# Designing a minibinder against 4a-hydroxytetrahydrobiopterin dehydratase

The target is 4a-hydroxytetrahydrobiopterin dehydratase from Anaerolineaceae, or possibly one domain of it.

Target sequence: MSQWERVENVPFNDPKEGYLKTLTILPGLGMEIWKTREIANLILARKNMGDHSIQCNIMFNFNNTVSISMDSEVDDERTLDELASKILAAISG

The binder is a 63-residue miniprotein with two helices facing the target.

Starting design: SRRAISELRRAFISIMASLPPEEDPEEGTEEERRRRREYREAVLRLVIAYLAVRQALLEEAAQ

The two are predicted to dock like this:
């Protein structure tokens, strides 16, 4: 199992703003949102790769950062990093 | 340590994923609404505690 985590600064003083924006962005990146926990500004998503899924957790923290973590049984860290970078670019755009 | 921070995150995510769906706070009897408010407050305290412990671990690792 590959694990990947990144914490990045974001331009949102209110973490709910980033959370709400991300809810609108993820489907366009081919990701399914399967749970949300608004009280924690947390999104639980996955990207279907056919024979497996990449589990992706996105949480907007109270200190103007976002935590992105990913778990995959088969994908290498480069693939996970590329997906995270696409998510971060869309959030910031 | 970074391993401790990663383990804490995974446990927190697992707990958050297992919680029941959030409901409209205005539905139901007054007793039901009160219980939901109490539950939501407890969950918020858990989120705050998680972030506090995570911050403490980060500060310990920086020393």
């Amino acid at each position: 199992m590959s694990q990947w985590e990144r914490v990045e600064n974001v331009p949102f003083n209110d973490p709910k703003e980033g959370y709400l924006k991300t809810l609108t962005i993820l489907p366009g990146l081919g990701m399914e949102i399967w749970k949300t926990r608004e009280i924690a500004n947390l999104i639980l998503a996955r990207k279907n790769m056919g024979d497996h899924s990449i589990q992706c957790n996105i949480m907007f923290n109270f200190n103007n950062t976002v935590s992105i973590s990913m778990d995959s049984e088969v994908d290498d860290e480069r693939t996970l990093d590329e997906l995270a970078s696409k998510i971060l670019a869309a959030i910031s755009g | 340590s970074r391993r401790a921070i990663s383990e804490l995150r995974r446990a927190f995510i697992s707990i958050m994923a297992s919680l029941p769906p959030e409901e409209d706070p205005e539905e139901g009897t007054e007793e039901e609404r009160r219980r939901r408010r109490e539950y939501r407050e407890a969950v918020l305290r858990l989120v705050i505690a998680y972030l506090a412990v995570r911050q403490a671990l980060l500060e310990e690792a920086a020393q």

The site spans target strands bearing E5, R37, L42, N57, M59 and D71, a helical stretch from E38 to A40, and a loop from N61 to N63. Every structure and outcome here comes from computer prediction, with nothing measured in a lab. Each candidate edits the parent sequence, meaning the best binder so far, and is compared with it.

## 1. I13Q

Does I13Q, in the first helix, strengthen, weaken or preserve binding to the target? It weakens it greatly, by the computed estimate.

Binder I13 rests against target L42 and N57, but with glutamine there is no reliable bound arrangement to inspect. A polar amide is probably a poor substitute for a branched hydrocarbon beside a leucine. The edit is dropped.

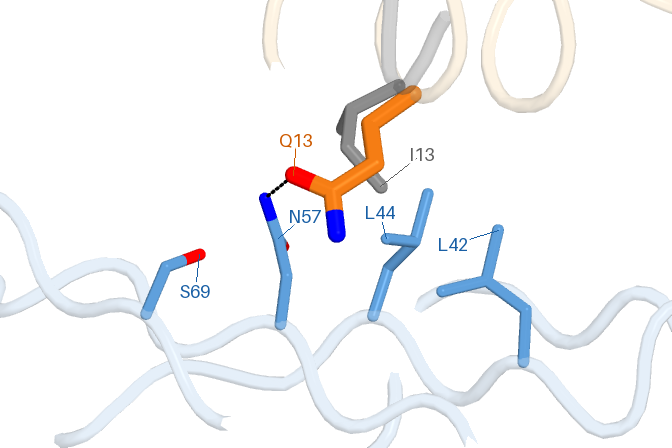
I13Q near target L42, L44, N57 and S69, with the old side chain in gray, the new one in orange and target residues in blue. Dashes in these pictures mark polar contacts in a single prediction; a bond that most other predictions lack is treated as absent in the text.

## 2. L51Q

What is the expected affinity change for L51Q, in the second helix? An increase.

Binder L51 lies against target M59 and F62. Glutamine keeps both contacts, adds target N61 and forms a hydrogen bond to the backbone of F62. Binder V47 and I48 also reach F62, although binder R9 loses its hydrogen bond to target S69. An amide likely suits this spot because the loop offers a backbone partner that leucine cannot use. L51Q joins the parent sequence.

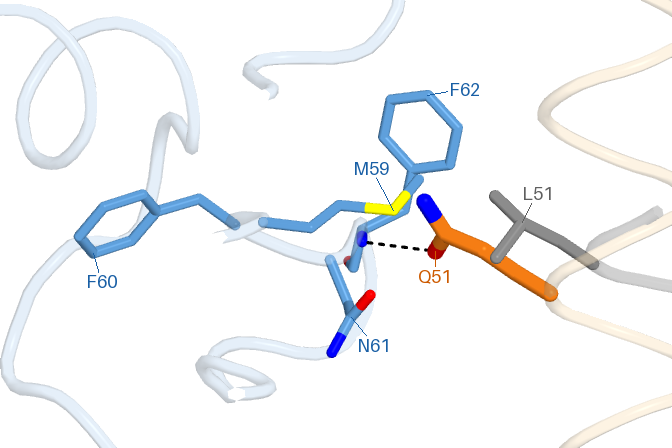
L51Q beside target M59, F60, N61 and F62.

## 3. M16W

Could M16W give the binder a tighter hold on the target? No, the predicted hold is far looser.

Binder M16, in the first helix, touches target L42 while its backbone forms a hydrogen bond with target R37. The tryptophan candidate cannot be placed on the target with confidence. Its rigid double ring may be too bulky for a space that accepts flexible methionine, and M16 stays.

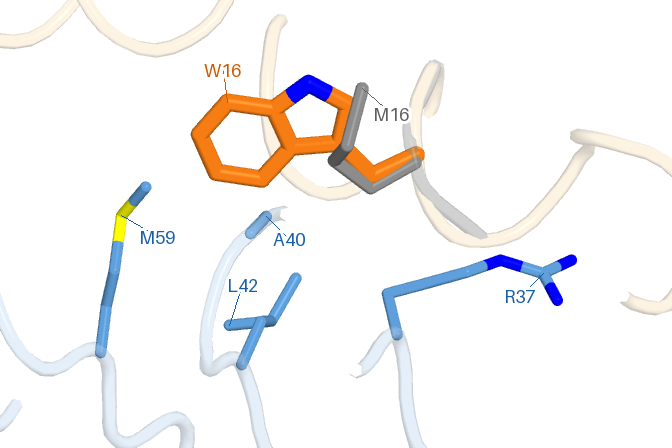
M16W with target R37, A40, L42 and M59.

## 4. F12Y, V47A and Y50F

Do F12Y, V47A and Y50F together compromise recognition of the target? Yes, predicted recognition is severely compromised.

In the parent sequence, binder F12 and Y50 both lean on target M59 from their separate helices, and V47 meets target A40 and F62. The edits add a hydroxyl, shorten a side chain and remove another hydroxyl, leaving no dependable complex. Any of them could upset this nonpolar patch, so none can be singled out. All are dropped.

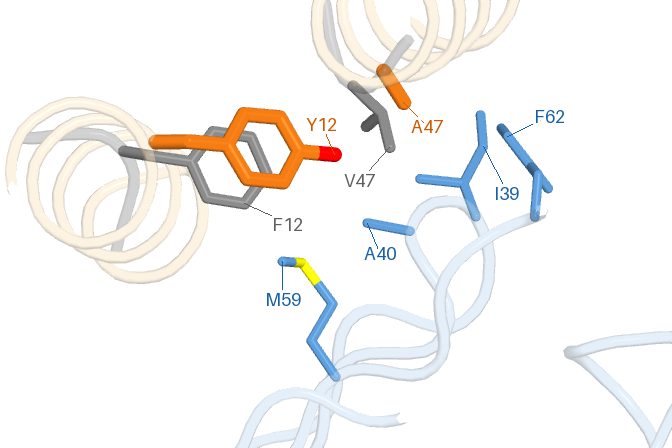
V47A and F12Y near target I39, A40, M59 and F62.

## 5. R54A

Would R54A, in the second helix, strengthen how the binder grips the target? Yes, it is predicted to strengthen binding.

Binder R54 forms hydrogen bonds with target N61 and S67, whereas alanine makes no lasting contact. The gains lie in the first helix: binder S6 forms a hydrogen bond and R10 a salt bridge with target E5, and F12 reaches target A40. Some packing elsewhere is lost, including binder V47 on target F62. Removing the long arginine may let the helices settle more favorably. R54A is carried forward.

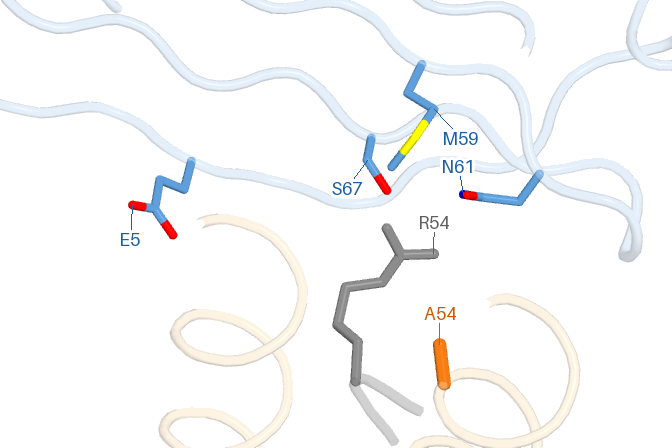
R54A with target E5, M59, N61 and S67.

## 6. I13S, P20I and R40A

What is your best estimate of how I13S, P20I and R40A together affect binding? They weaken it sharply, according to the prediction.

Binder I13 by now contacts target L42, N57 and M59. Binder P20, in the connecting loop, only grazes target R37, and binder R40 rests on target I39. The candidate has no credible bound position. Serine at 13 is a natural suspect given the I13Q result, but the other edits may contribute. The parent sequence stands.

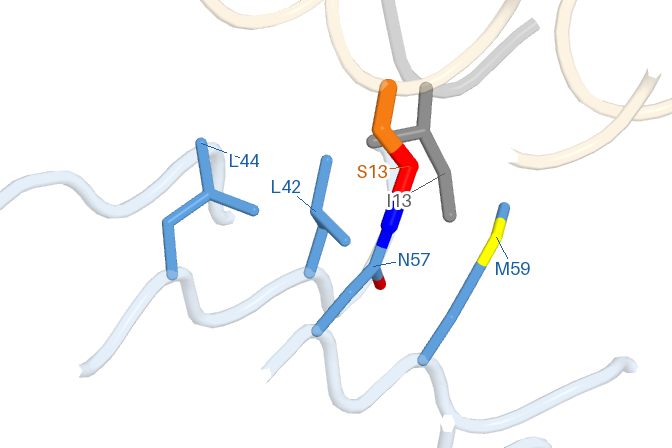
I13S near target L42, L44, N57 and M59.

## 7. M16I

What affinity change is expected for the M16I variant? A decrease.

Binder M16 now touches target R37, A40 and L42. Isoleucine keeps R37, L42 and the backbone hydrogen bond, but misses A40. Binder F12 also loses target A40, and binder I13 loses target M59. In this setting the shorter, branched side chain seems to seat the first helix less snugly, and the edit is set aside.

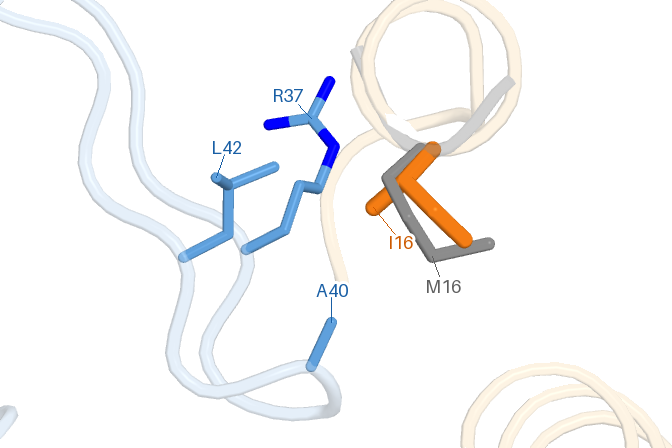
M16I beside target R37, A40 and L42.

## 8. R9I, I48L and Y50R

Could R9I, I48L and Y50R together tighten the binder's hold? No, the modelled hold is much looser.

Binder position 9 trades target M59 for E5, while position 48 keeps target F62. Binder R50 still touches M59 and adds a salt bridge to E5. A few contacts appear elsewhere, but binder F12 and M16 lose target A40, and I13 loses M59. The new salt bridge apparently cannot make up for the disturbed packing. Blame cannot be divided among the edits, and none is kept.

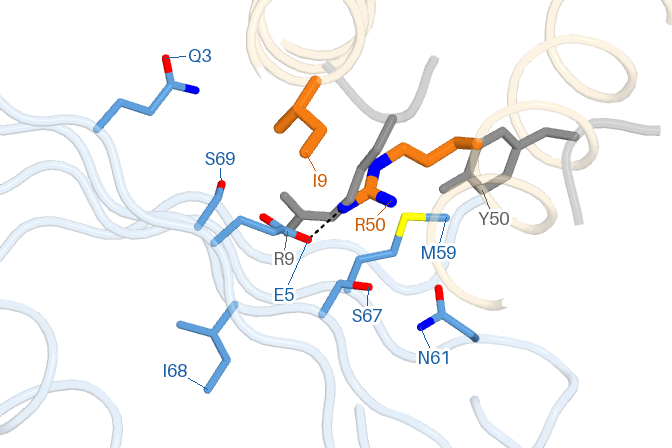
R9I and Y50R with target residues including E5, M59, N61 and S67.

## 9. R33Q

Does R33Q compromise recognition of the target? No, predicted recognition is essentially unaffected.

Binder position 33 is in the second helix, and neither arginine nor glutamine there makes a sustained contact with the target. That probably explains why losing the charge matters so little. The parent sequence keeps R33.

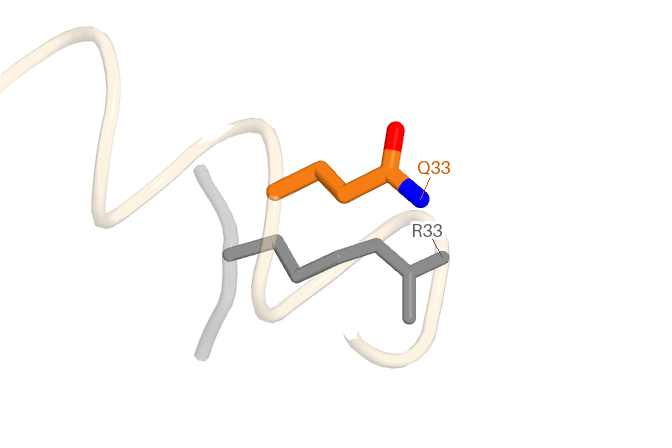
R33Q, with no target residue near enough to draw.

## 10. R40L

Would R40L strengthen the binder's grip? No, predicted binding stays roughly where it was.

Binder R40, in the second helix, lies against target I39, which leucine only brushes. A nonpolar side chain might seem the better partner for isoleucine, but arginine's long stem already supplies hydrocarbon surface. This contact appears forgiving, and the edit is not adopted.

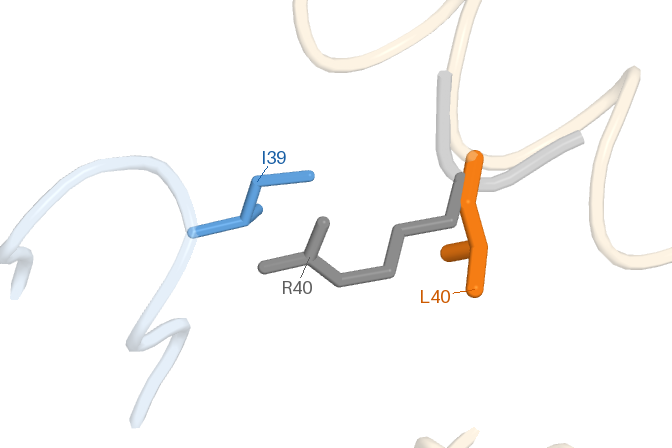
R40L beside target I39.

## 11. R9I, R34E and L44R

Would you estimate that R9I, R34E and L44R together strengthen, weaken or preserve binding? They roughly preserve it, by the computed estimate.

Binder R9 packs against target M59, whereas isoleucine merely skims M59, E5, V7 and S67. Binder position 34 stays clear of the target, and R44 touches target I39 more lightly than L44 does. Binder R10 gains target Q3, while F12 loses target A40 and Q55 loses a hydrogen bond to target N63.

R9I is thus tolerated in this company, which hints that the large loss in candidate 8 involves its other edits. The parent sequence is unchanged.

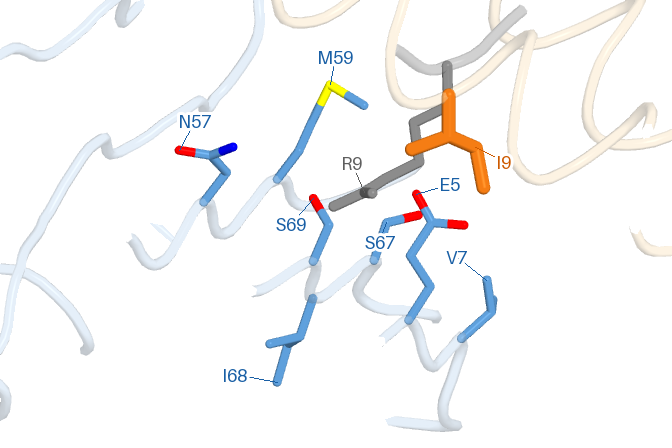
R9I with target residues including E5, V7, M59 and S67.

## 12. I13H

How is affinity expected to change with I13H? It falls steeply.

Histidine keeps isoleucine's contacts with target L42 and N57 and adds a hydrogen bond to N57, but it gives up target M59. Despite some new contacts elsewhere, binder F12 and M16 lose target A40, and R10 loses its salt bridge to target E5. Together with I13Q, this suggests that position 13 needs nonpolar packing more than a hydrogen bond. I13 stays.

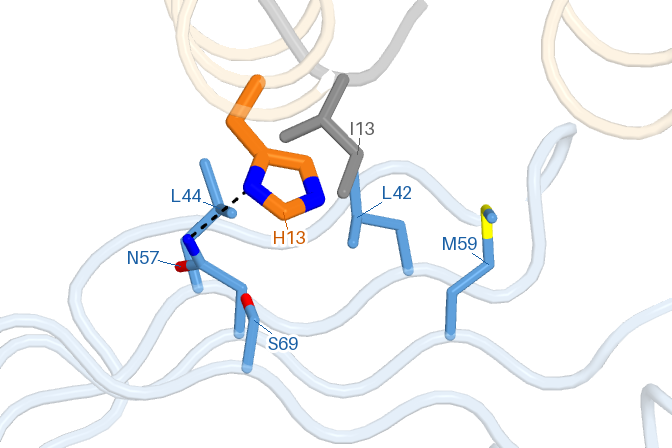
I13H near target L42, L44, N57, M59 and S69.

## 13. L19A

Could L19A give the binder a firmer hold? No, a looser one is predicted.

Binder L19 sits in the loop just after the first helix, where its backbone forms a hydrogen bond with target R37. Alanine preserves that bond, but binder A17 loses its own backbone bond to R37. The leucine side chain may help shape the end of the helix so that several backbone groups can meet the arginine. The edit is dropped.

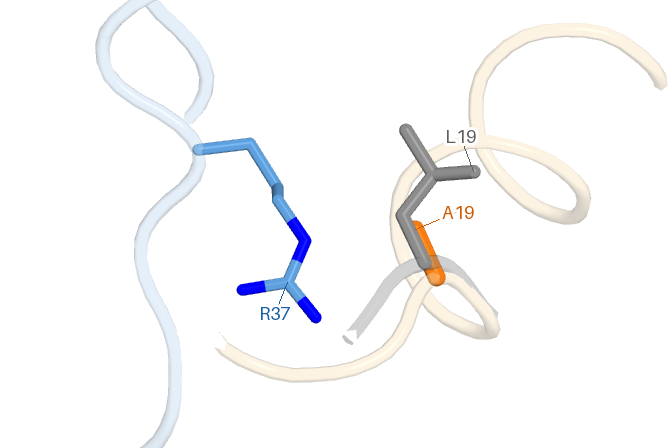
L19A beside target R37.

## 14. F12H

Does F12H impair recognition of the target? No, modelled recognition is about the same.

Binder F12 contacts target A40 and M59. Histidine keeps only M59, and binder M16 loses target L42, yet these losses carry no clear cost. A flat ring of similar or smaller size may be enough here, even a polar one. With no gain on offer, the parent sequence retains F12.

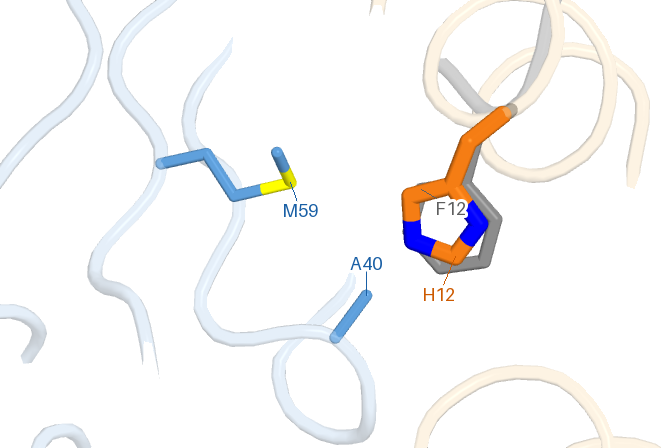
F12H with target A40 and M59.

## 15. M16I, L46F and L58E

Would M16I, L46F and L58E together strengthen the grip on the target? Yes, the prediction is for stronger binding.

This time binder I16 keeps all of methionine's contacts, including target A40. In the second helix, position 46 has no stable target contact before or after, and position 58 shifts from grazing target N63 to grazing target V7. Binder Q55 loses its hydrogen bond to N63.

M16I alone lowers predicted binding in the same parent sequence, so one or both companion edits must make the difference, though the contacts do not show how. All three are carried forward.

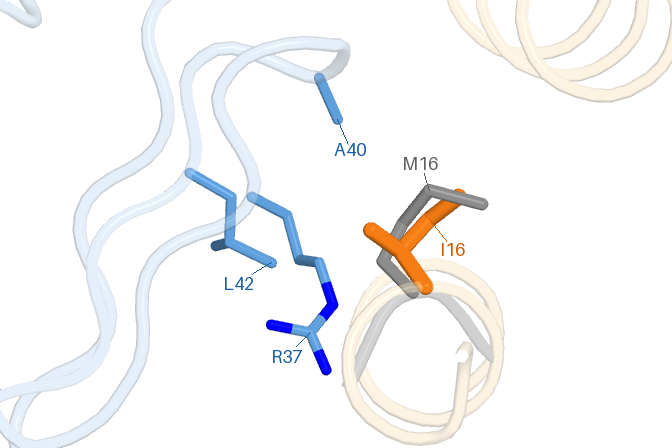
M16I near target R37, A40 and L42.

## 16. Y50E

What is your estimate for Y50E: stronger, weaker or preserved binding? Much weaker, as computed.

Binder Y50 lies against target M59, while glutamate finds no steady partner. Binder I16 also loses target A40, although V47 regains target F62. A short, charged side chain probably cannot cover methionine as an aromatic ring does, and it may also be repelled by target E5. Y50 is retained.

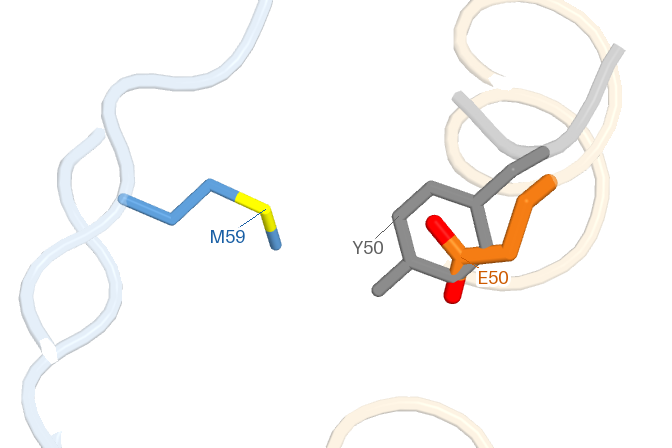
Y50E beside target M59.

## 17. R33Q

What is the expected affinity change for R33Q in the current parent sequence? None to speak of.

As before, binder position 33 stays out of regular contact with the target, whichever residue it holds. The intervening edits seem to give it no new role, and R33 remains.

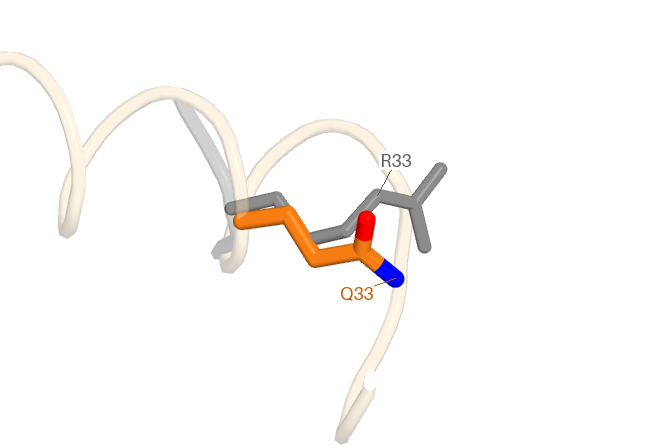
R33Q, too far from the target for any target residue to appear.

## 18. R9L, R40W and V43M

Could R9L, R40W and V43M together give a tighter hold? No, the predicted hold is far looser.

Binder R9 now forms a salt bridge with target E5 and touches target M59. Leucine exchanges both for target S67, though binder R10 gains packing against E5. Binder W40 still meets target I39, but M43 loses valine's contact with it. The lost charge pair and the added bulk near I39 are both plausible causes, and this candidate cannot separate them. It is discarded.

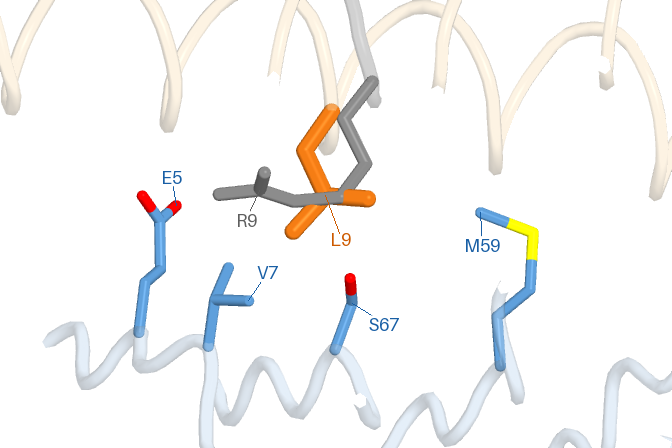
R9L with target E5, V7, M59 and S67.

## 19. F12W

Does F12W compromise recognition of the target? Yes, and heavily, according to the prediction.

Tryptophan keeps phenylalanine's contact with target M59 but loses target A40. Binder R9 and I13 also come off M59, and binder I16 comes off A40. Since histidine also misses A40 at no clear cost, the likelier problem is that the larger ring pushes its neighbors away from the target. F12 stays.

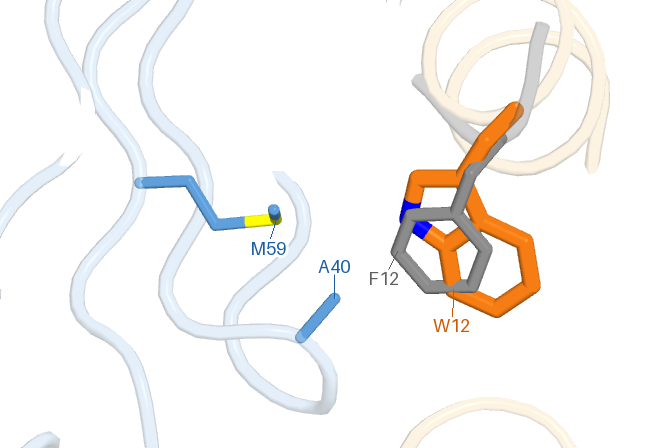
F12W beside target A40 and M59.

## The resulting design

The best design is candidate 15, which carries M16I, L46F, L51Q, R54A and L58E. Its interface is modelled with confidence, and its predicted binding is far better than that of the starting design.

Final sequence: SRRAISELRRAFISIIASLPPEEDPEEGTEEERRRRREYREAVLRFVIAYQAVAQALEEEAAQ

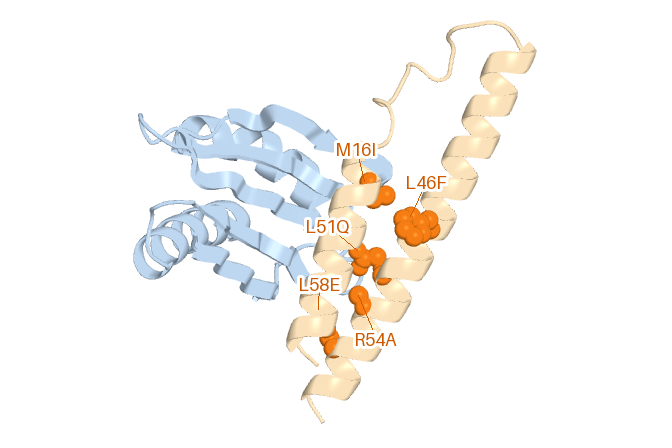
The whole final complex, with the target in pale blue, the binder in pale orange and the side chains that differ from the start as orange spheres.

## What this target wants from a binder

The predictions favor a closely fitted, mostly nonpolar center over target A40, L42 and M59. That means isoleucine at binder position 13, a modest ring such as phenylalanine or histidine at 12, and tyrosine at 50. Position 16 takes methionine or isoleucine, with isoleucine favored only in the design that also has F46 and E58.

Around that center, they favor glutamine at binder 51 to bond with the target's N61 and F62 loop, alanine over arginine at 54, and leucine at 19 near the backbone bonds to target R37. Binder R9 and R10 pair with target E5, and R10 with target D71, although R9 can be replaced in at least one combination. Binder V43, L44, V47 and I48 add nonpolar contacts across target I39, A40 and F62, while position 33 tolerates glutamine and position 40 leucine.

The predictions disfavor polar residues at binder 13, tryptophan at 12 or 16, and glutamate at 50. They also give no reason to accept an extra hydrogen bond or salt bridge at the expense of the central packing.